User: A tryptophan, set in a loop between a proline and a glycine, marks this site on a Gp49-like PF05973 family protein from Leptospira. Which mutations suit a 71-residue minibinder against it?

The target: MESENRKEHGGWLIQKGSKFCIIAALTESGNSSFFEYFKVLKAGFINGALTSAEKTNFSKLDHFFRRFSETGPWGNETQLKYLEGDIFEFKVKETGLRVTFFYDPQIRGVIVLTHHFIKKSQRTRKEEIERANLIKNSFIKGRKIDE

The starting binder: QKPSYSAARGLIVQLLGENAKEKLPEPKSEEEALEAIEKYSGKKSRKRVEKAKAKVRKFFEENAESFKALQ

Structure prediction before any mutation:
């Protein structure tokens, strides 16, 4: 498949497998900070342009996304963790990278990535969960689901 | 916001570990989720099991309005 940007279920396609489709949230304004981050990371991996930490981040996320898309969630809290409400996260323990997500409340078999952050950055855990919820709400609101 | 039953299953898998993953059905209620914690707990200590149940109760409480929409 050509490396073209594809939309699925109102977000940017990250990985599609037999059990789950993983998308990056689009806000009402049409922005997706996670998609832009991951696209640059992937391009850098292909071009051999990543730092050691970035290589680890890409390799771990790519593995996690492929695994989740083919098998669904798994029970290793160093890699995948429930936070609060309906917010979960992928964890790259080696670098402190976190990627928050939620299960799509309307479409079975879809998870939606909200944003990434580095553990022990400027924001607390509570602030990151609040940001994830803001992105989720903006995604849901901007998604055109006619009833 | 509506959590899907997939989210409830996802939570239980994370709390119980790999052993539950392939055999755990999607719960259709809080009662089913709590029963699943007990049934698929394996060798987890009673303390771990009760902590997992508490997290499941909190999950359903925090998402109560979404679950009304699914019923």
């Amino acid at each position: 498949m050509e490396s073209e940007n594809r939309k699925e279920h109102g977000g940017w396609l990250i990985q599609k497998g037999s059990k789950f489709c993983i998308i990056a949230a689009l806000t009402e304004s049409g922005n997706s900070s996670f998609f832009e981050y991951f696209k640059v990371l992937k391009a850098g991996f292909i071009n051999g342009a990543l730092t050691s930490a970035e290589k680890t981040n890409f390799s771990k996320l790519d593995h996690f996304f492929r695994r989740f898309s083919e098998t669904g969630p798994w029970g290793n809290e160093t890699q995948l963790k429930y936070l609060e409400g309906d917010i979960f996260e992928f964890k790259v323990k080696e670098t402190g990278l976190r990627v928050t997500f939620f299960y799509d409340p309307q479409i079975r078999g879809v998870i939606v990535l909200t944003h990434h952050f580095i553990k022990k950055s400027q924001r607390t855990r509570k602030e990151e969960i609040e940001r994830a919820n803001l992105i989720k709400n903006s995604f849901i609101k901007g998604r055109k689901i006619d009833e | 916001q509506k959590p899907s039953y997939s989210a409830a299953r996802g939570l239980i898998v994370q709390l119980l570990g790999e052993n539950a993953k392939e055999k755990l059905p999607e719960p259709k209620s809080e009662e089913e989720a709590l029963e699943a914690i007990e049934k698929y707990s394996g060798k987890k200590s009673r303390k771990r099991v009760e902590k997992a149940k508490a997290k499941v109760r909190k999950f359903f409480e925090e998402n109560a309005e979404s679950f009304k929409a699914l019923q």

Reply: All structures and outcomes here are computed, with each mutation's effect inferred from a modelled interface rather than measured. Each candidate is built on, and compared with, the best design so far.

User: Take glutamate in place of Lys21 and tyrosine in place of Phe59: predicted gain, loss, or wash?

Reply: A loss. Binder Glu21, in helix 2, newly touches target Trp74 and hydrogen-bonds to the Gly75 backbone. Tyr59, in helix 4, adds target Gly85 and Asp86 to phenylalanine's Tyr82 contact. But binder Ser6 leaves target Tyr103 and binder Glu62 stops packing against Gly85, which may outweigh the gains.

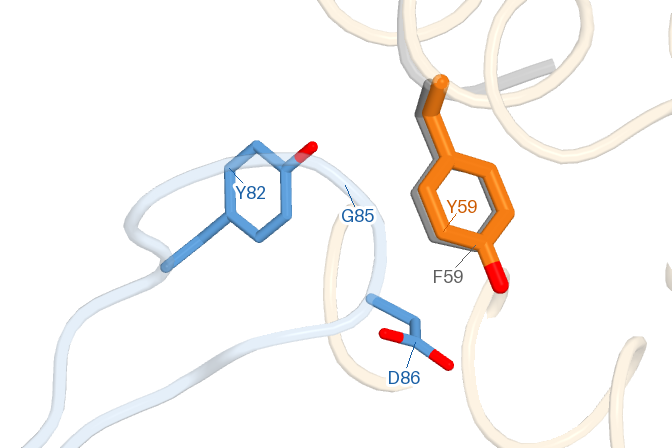
Tyrosine in place of Phe59 near Tyr82, Gly85 and Asp86, with the old side chain gray, the new orange and target residues blue. These views use one predicted model apiece and draw its polar contacts as dashes; only those that persist from model to model count as bonds in the text.

User: With histidine in place of Lys2 and glycine in place of Pro3, does the model bind more or less avidly?

Reply: More avidly, it seems, and both carry forward. These residues begin helix 1, where the originals only graze target Pro105. His2 remains peripheral, but Gly3 makes a backbone hydrogen bond with Pro105. Glycine's flexibility and free amide may permit this, though neither mutation is tested alone.

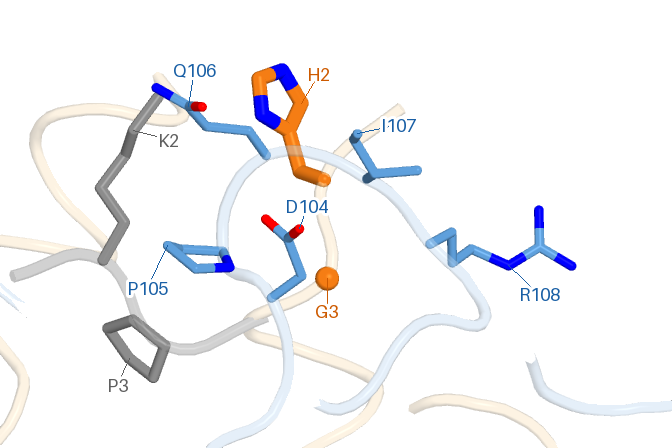
Glycine in place of Pro3 and histidine in place of Lys2 beside target Asp104 to Arg108, with the old binder overlaid on the new pose.

User: What is the expected outcome of leucine in place of Ala7 and arginine in place of Lys21?

Reply: Likely greatly impaired binding, with no reliable pose. Binder Ala7 rests against target Tyr103, where leucine may not fit. Binder Lys21 lies near the similarly charged target Arg67, and arginine would retain that repulsion.

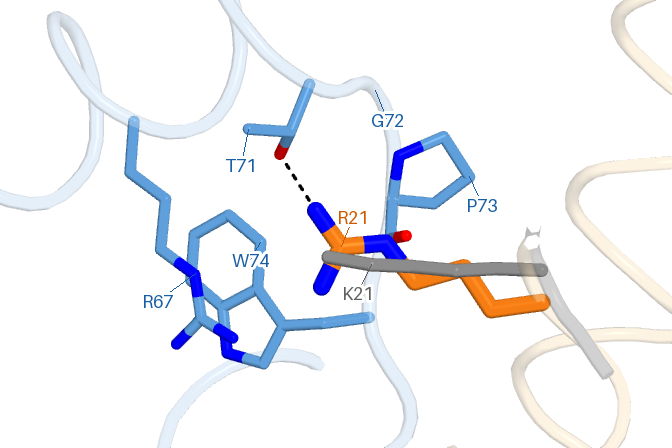
Arginine in place of Lys21 near target Arg67, Thr71 and Trp74.

User: What happens to predicted binding with alanine in place of Gly10 and threonine in place of Lys28?

Reply: It likely goes up, and both are kept. Binder Gly10 hardly reaches target Pro73, Phe88 and Tyr103, whereas alanine packs against all three, plausibly filling a hollow while steadying helix 1. Binder Gln14 and Glu18 gain hydrogen bonds to target Glu77 and the Gly75 backbone, respectively. Loop position 28 stays off the interface, so alanine is the likelier, though unproven, cause.

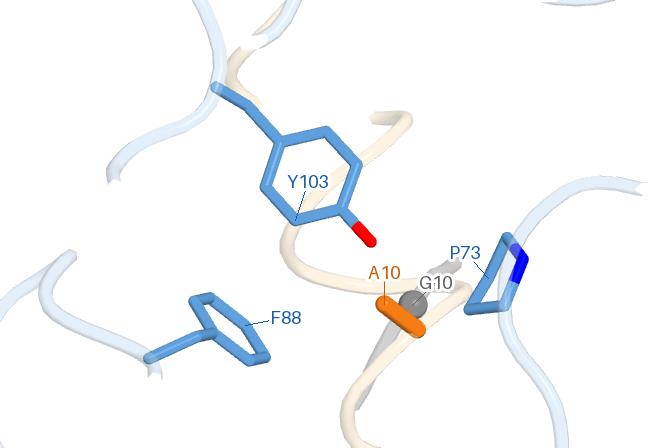
Alanine in place of Gly10 among target Pro73, Phe88 and Tyr103.

User: With leucine in place of Tyr5 and methionine in place of Ser6, is modelled binding tightened or loosened?

Reply: Loosened, by the look of it. Binder position 5 has no lasting contact either way. Met6 trades serine's contact with target Tyr103 for Phe20, Arg108 and Gly109. The Gln14 bond to target Glu77 and the Lys21 contact with target Trp74 also disappear, perhaps offsetting that longer reach.

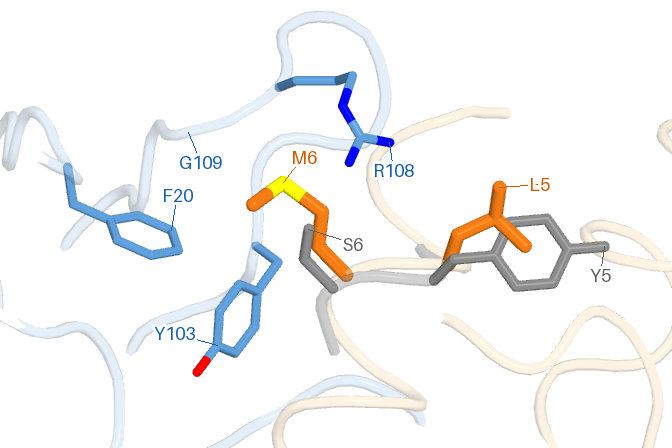
Methionine in place of Ser6 and leucine in place of Tyr5, with target Phe20, Tyr103 and Arg108.

User: Are leucine in place of Tyr5 and aspartate in place of Glu18 predicted to make the binder stick better?

Reply: No, they make it much worse. Binder Leu5 again stays clear of the target. In helix 2, Asp18 keeps glutamate's bond to the target's Gly75 backbone but loses the salt bridge to Arg67, presumably being too short. Either mutation could contribute.

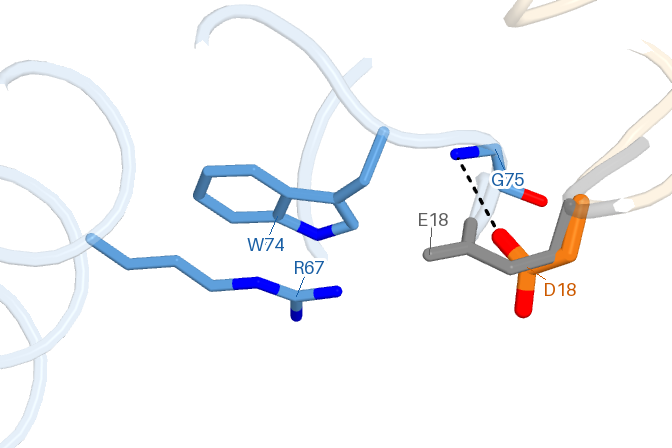
Aspartate in place of Glu18 near target Arg67, Trp74 and Gly75.

User: Tyrosine in place of Arg9 and tyrosine in place of Phe59: gain, loss, or wash in the model?

Reply: A large loss. Binder Tyr9 gives up arginine's faint contact with target Pro73, while Tyr59 adds target Asp86 alongside Tyr82. Despite a new salt bridge from binder Lys55 to target Glu77, binder Ala10, Gln14 and Glu18 each shed a contact. Both Tyr59 candidates fare poorly, possibly because its hydroxyl crowds the target's loop.

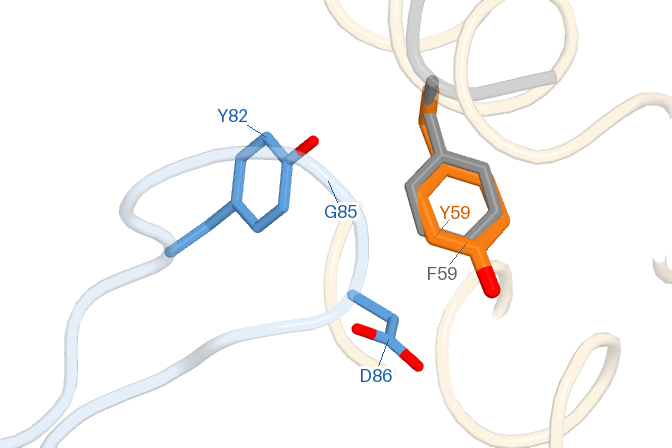
Tyrosine in place of Phe59 beside target Tyr82, Gly85 and Asp86.

User: After methionine in place of Ser6 and aspartate in place of Glu18, is predicted binding more or less avid?

Reply: Apparently neither, so they are not adopted. Binder Met6 reaches target Phe20, Arg108 and Gly109, this time retaining Tyr103. Asp18 again lacks the bridge to target Arg67. The broader packing may compensate, and losing that bridge evidently need not be ruinous.

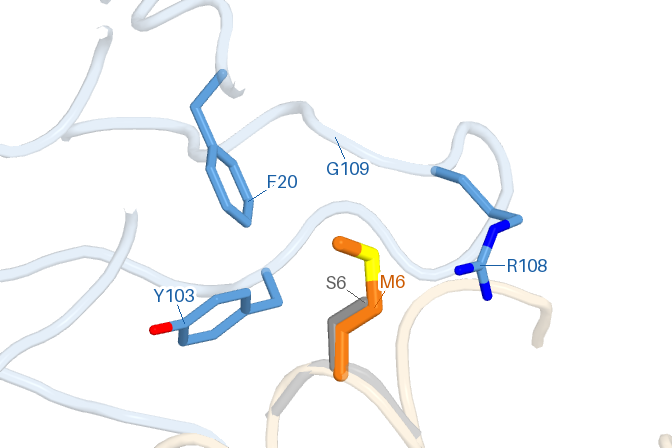
Methionine in place of Ser6 with target Phe20, Tyr103, Arg108 and Gly109.

User: Give the expected outcome of isoleucine in place of Gly3 and glutamine in place of Glu26.

Reply: Likely far poorer binding, and no dependable pose emerges. In the best design so far, Gly3 bonds backbone to backbone with target Asp104, an approach a branched side chain could obstruct. Neutral glutamine also cannot reproduce the salt bridge from the binder's loop residue Glu26 to target Arg108.

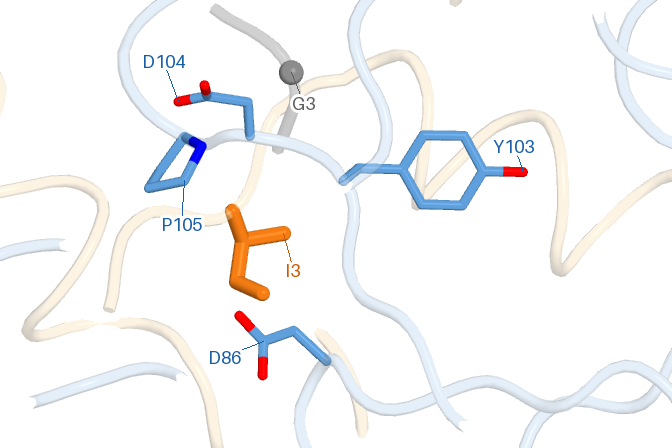
Isoleucine in place of Gly3 near target Tyr103, Asp104 and Pro105, overlaid on the earlier design's pose.

User: What happens to modelled binding with leucine in place of His2 and glutamine in place of Lys21?

Reply: It likely stays put, and neither is kept. Binder Leu2, like histidine, only brushes the target around Pro105. Gln21 still touches target Trp74, shedding both lysine's hydrogen bond to Thr71 and its repulsion with Arg67. Those effects may cancel.

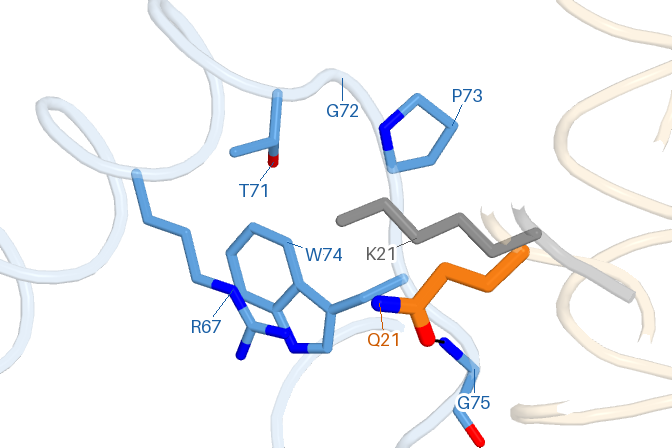
Glutamine in place of Lys21 near target Arg67, Thr71 and Trp74.

User: Do lysine in place of Arg9 and methionine in place of Glu62 tighten or loosen predicted binding?

Reply: They loosen it greatly, it appears. Binder Lys9 loses a marginal contact with target Pro73. In helix 4, Glu62 hydrogen-bonds to target Tyr82 and the Gly85 backbone, whereas methionine merely rests against Glu84 and Gly85. Losing those polar links is a plausible cost.

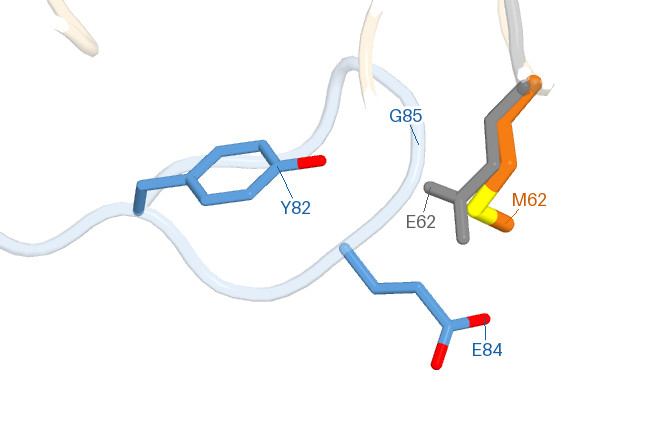
Methionine in place of Glu62 beside target Tyr82, Glu84 and Gly85.

User: Should alanine in place of Gly3 and serine in place of Ala10 help the binder stick?

Reply: No, predicted binding is much worse. Binder Ala3 touches target Pro105 but loses glycine's backbone bond to Asp104. Ser10 keeps alanine's contacts with target Pro73, Phe88 and Tyr103, and adds a hydrogen bond to Tyr103. That bond may not repay burying a hydroxyl among rings, though the two mutations cannot be separated.

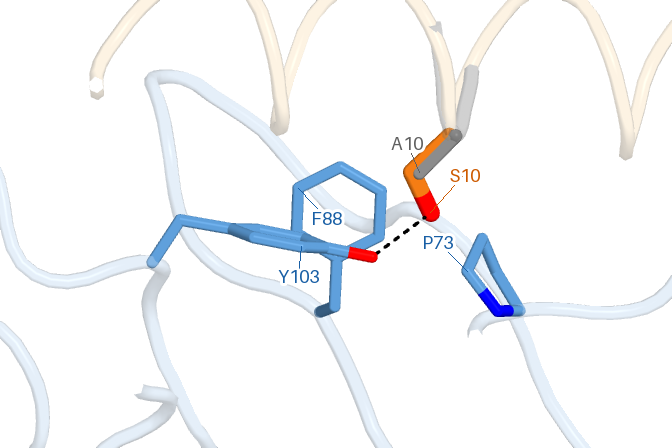
Serine in place of Ala10 among target Pro73, Phe88 and Tyr103.

User: Lysine in place of His2, alanine in place of Ser6 and leucine in place of Arg9: expected gain, loss, or wash?

Reply: A large loss. Binder Lys2 stays peripheral, Ala6 weakens the contact with target Tyr103, and Leu9 misses target Pro73. Binder Glu18 also loses its links to target Arg67 and Gly75. Every Arg9 replacement accompanies a steep drop, which its slight contact does not explain.

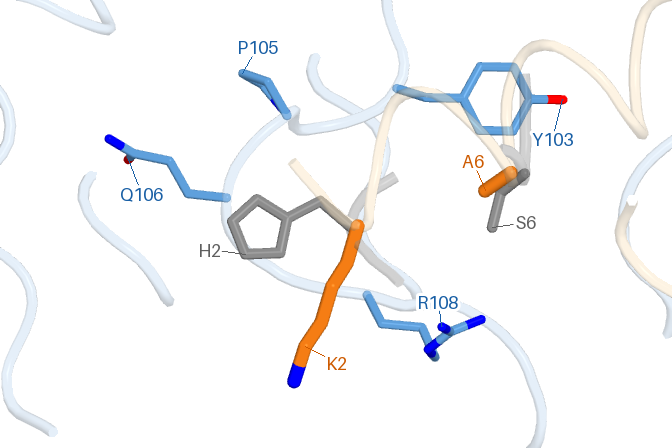
Lysine in place of His2 and alanine in place of Ser6 near target Tyr103, Pro105 and Arg108.

User: With glutamine in place of Val13, arginine in place of Glu26 and lysine in place of Glu62, does the model bind more or less avidly?

Reply: Far less avidly, it seems, with no trustworthy pose. Binder Val13 provides nonpolar packing against target Trp74, Glu26 pairs with target Arg108, and Glu62 accepts hydrogen bonds from target Tyr82 and Gly85. A polar substitute and two charge reversals could undermine all three.

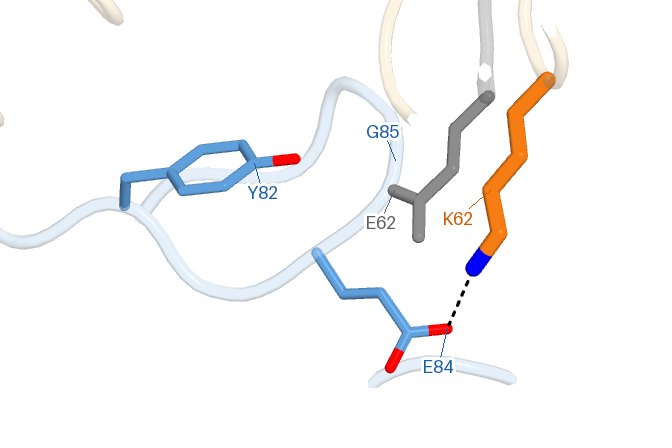
Lysine in place of Glu62 near target Tyr82, Glu84 and Gly85.

User: What outcome is expected from tryptophan in place of Gln1, valine in place of Leu11 and phenylalanine in place of Glu18?

Reply: Likely impaired binding. At the binder's tip, Trp1 covers target Gln106, Ile107 and Arg108, where glutamine only skims Arg108. Val11, in helix 1, adds target Phe88 to Tyr82. However, Phe18 forfeits the bridge to target Arg67, and binder Lys21 leaves target Thr71 and Trp74. The added packing may not cover those losses.

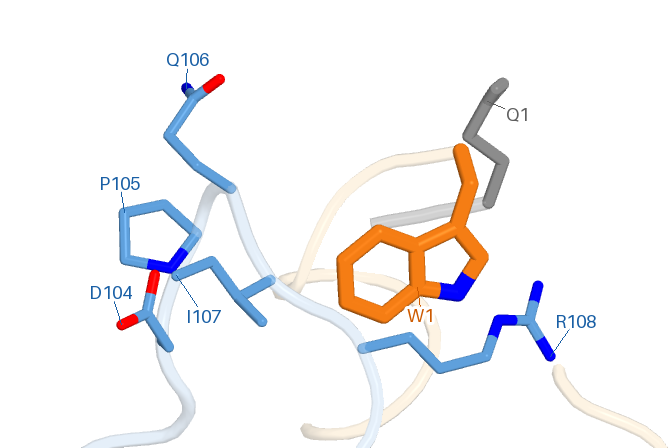
Tryptophan in place of Gln1 beside target Gln106, Ile107 and Arg108.

User: What happens to predicted binding with leucine in place of Tyr5, methionine in place of Ser6 and leucine in place of Ile12?

Reply: It likely goes up, and all three carry forward. Binder Met6 holds serine's partner, target Tyr103, plus Phe20, Arg108 and Gly109. Neither position 5 nor 12 steadily touches the target. Yet Leu12 alone distinguishes this from the earlier, poorer candidate with Leu5 and Met6, so it helps in this setting, perhaps by adjusting how helix 1 sits.

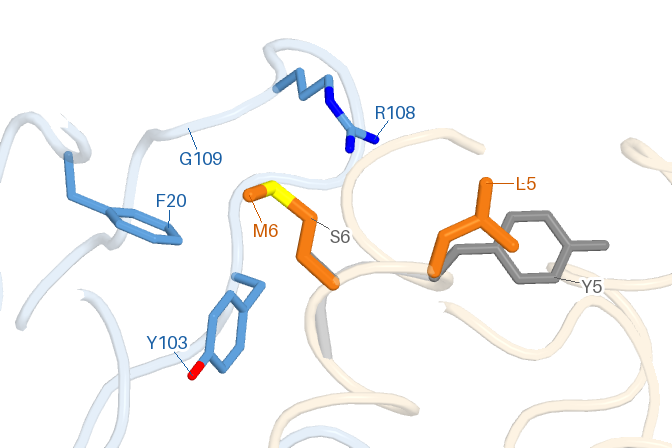
Methionine in place of Ser6 and leucine in place of Tyr5 near target Phe20, Tyr103, Arg108 and Gly109.

User: Is modelled binding tightened or loosened by lysine in place of Ala10 and proline in place of Lys21?

Reply: Greatly loosened, by the look of it, and the pose is uncertain. Lysine would push a long, charged chain into alanine's seat among target Pro73, Phe88 and Tyr103. Proline would remove binder Lys21's bonds to the target's Thr71 and Pro73 backbone, and could distort helix 2.

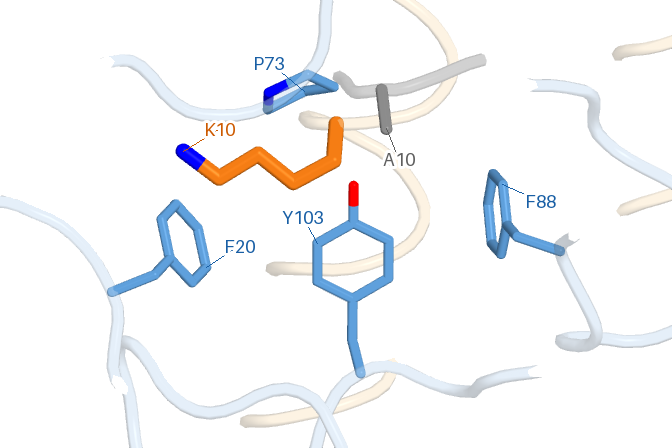
Lysine in place of Ala10 near target Pro73, Phe88 and Tyr103.

User: Do valine in place of Leu11 and methionine in place of Glu62 improve predicted binding?

Reply: No, they worsen it. Binder Val11 again adds target Phe88 to Tyr82. Met62 removes glutamate's repulsion with target Glu84, but also its bond to the Gly85 backbone, and binder Gln14 loses its bond to target Glu77. Those bonds may matter more than the relief.

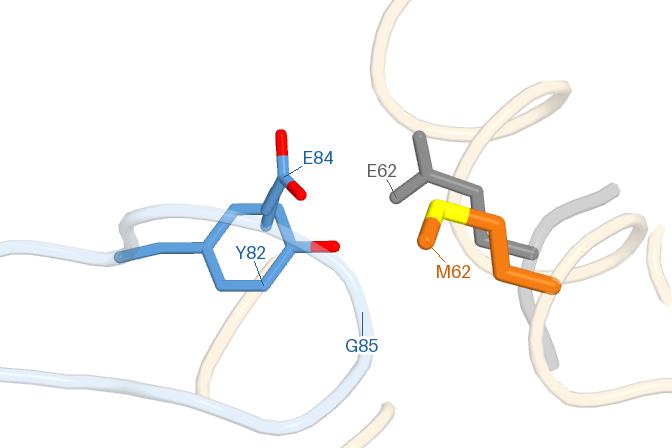
Methionine in place of Glu62 with target Tyr82, Glu84 and Gly85.

User: Which design is best overall, and what does this target want?

Reply: The best carries His2, Gly3, Leu5, Met6, Ala10, Leu12 and Thr28. It is predicted to bind far better than the start, with a confidently modelled interface.

Its sequence: QHGSLMAARALLVQLLGENAKEKLPEPTSEEEALEAIEKYSGKKSRKRVEKAKAKVRKFFEENAESFKALQ

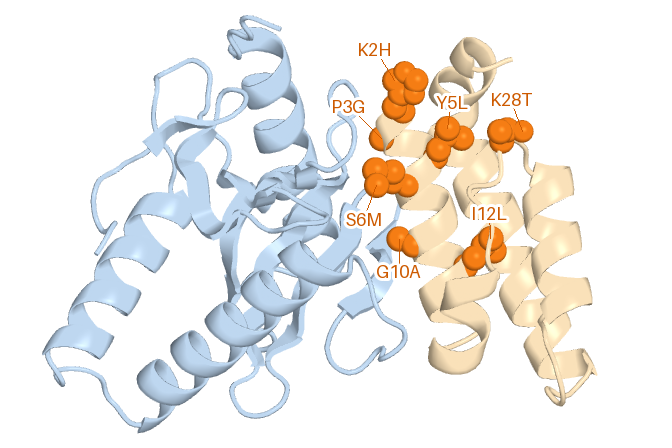
The whole final complex, with the target pale blue, the binder pale orange and side chains that differ from the start as orange spheres.

Reply: The predictions favor small, nonpolar Ala7 and Ala10 in the binder's first helix, against target Phe88 and Tyr103. They favor glycine at binder position 3 and, when Leu5 and Leu12 accompany it, methionine at 6 reaching target Phe20. Binder Leu11 and Phe59 supply hydrophobic packing on target Tyr82, and Val13 on target Trp74.

Around that core they favor polar partners: binder Gln14 for target Glu77, Glu26 for target Arg108, and Glu18, Lys21, Glu62 and Asn63 for the target's loop backbone.

Most mutations come in groups, so the cautions are tentative. The predictions argue against bulk at binder positions 3 and 7, polar side chains at 10, tyrosine at 59, and replacing Arg9, Glu26 or Glu62. Extra contacts alone do not ensure a better prediction, especially when existing ones are lost.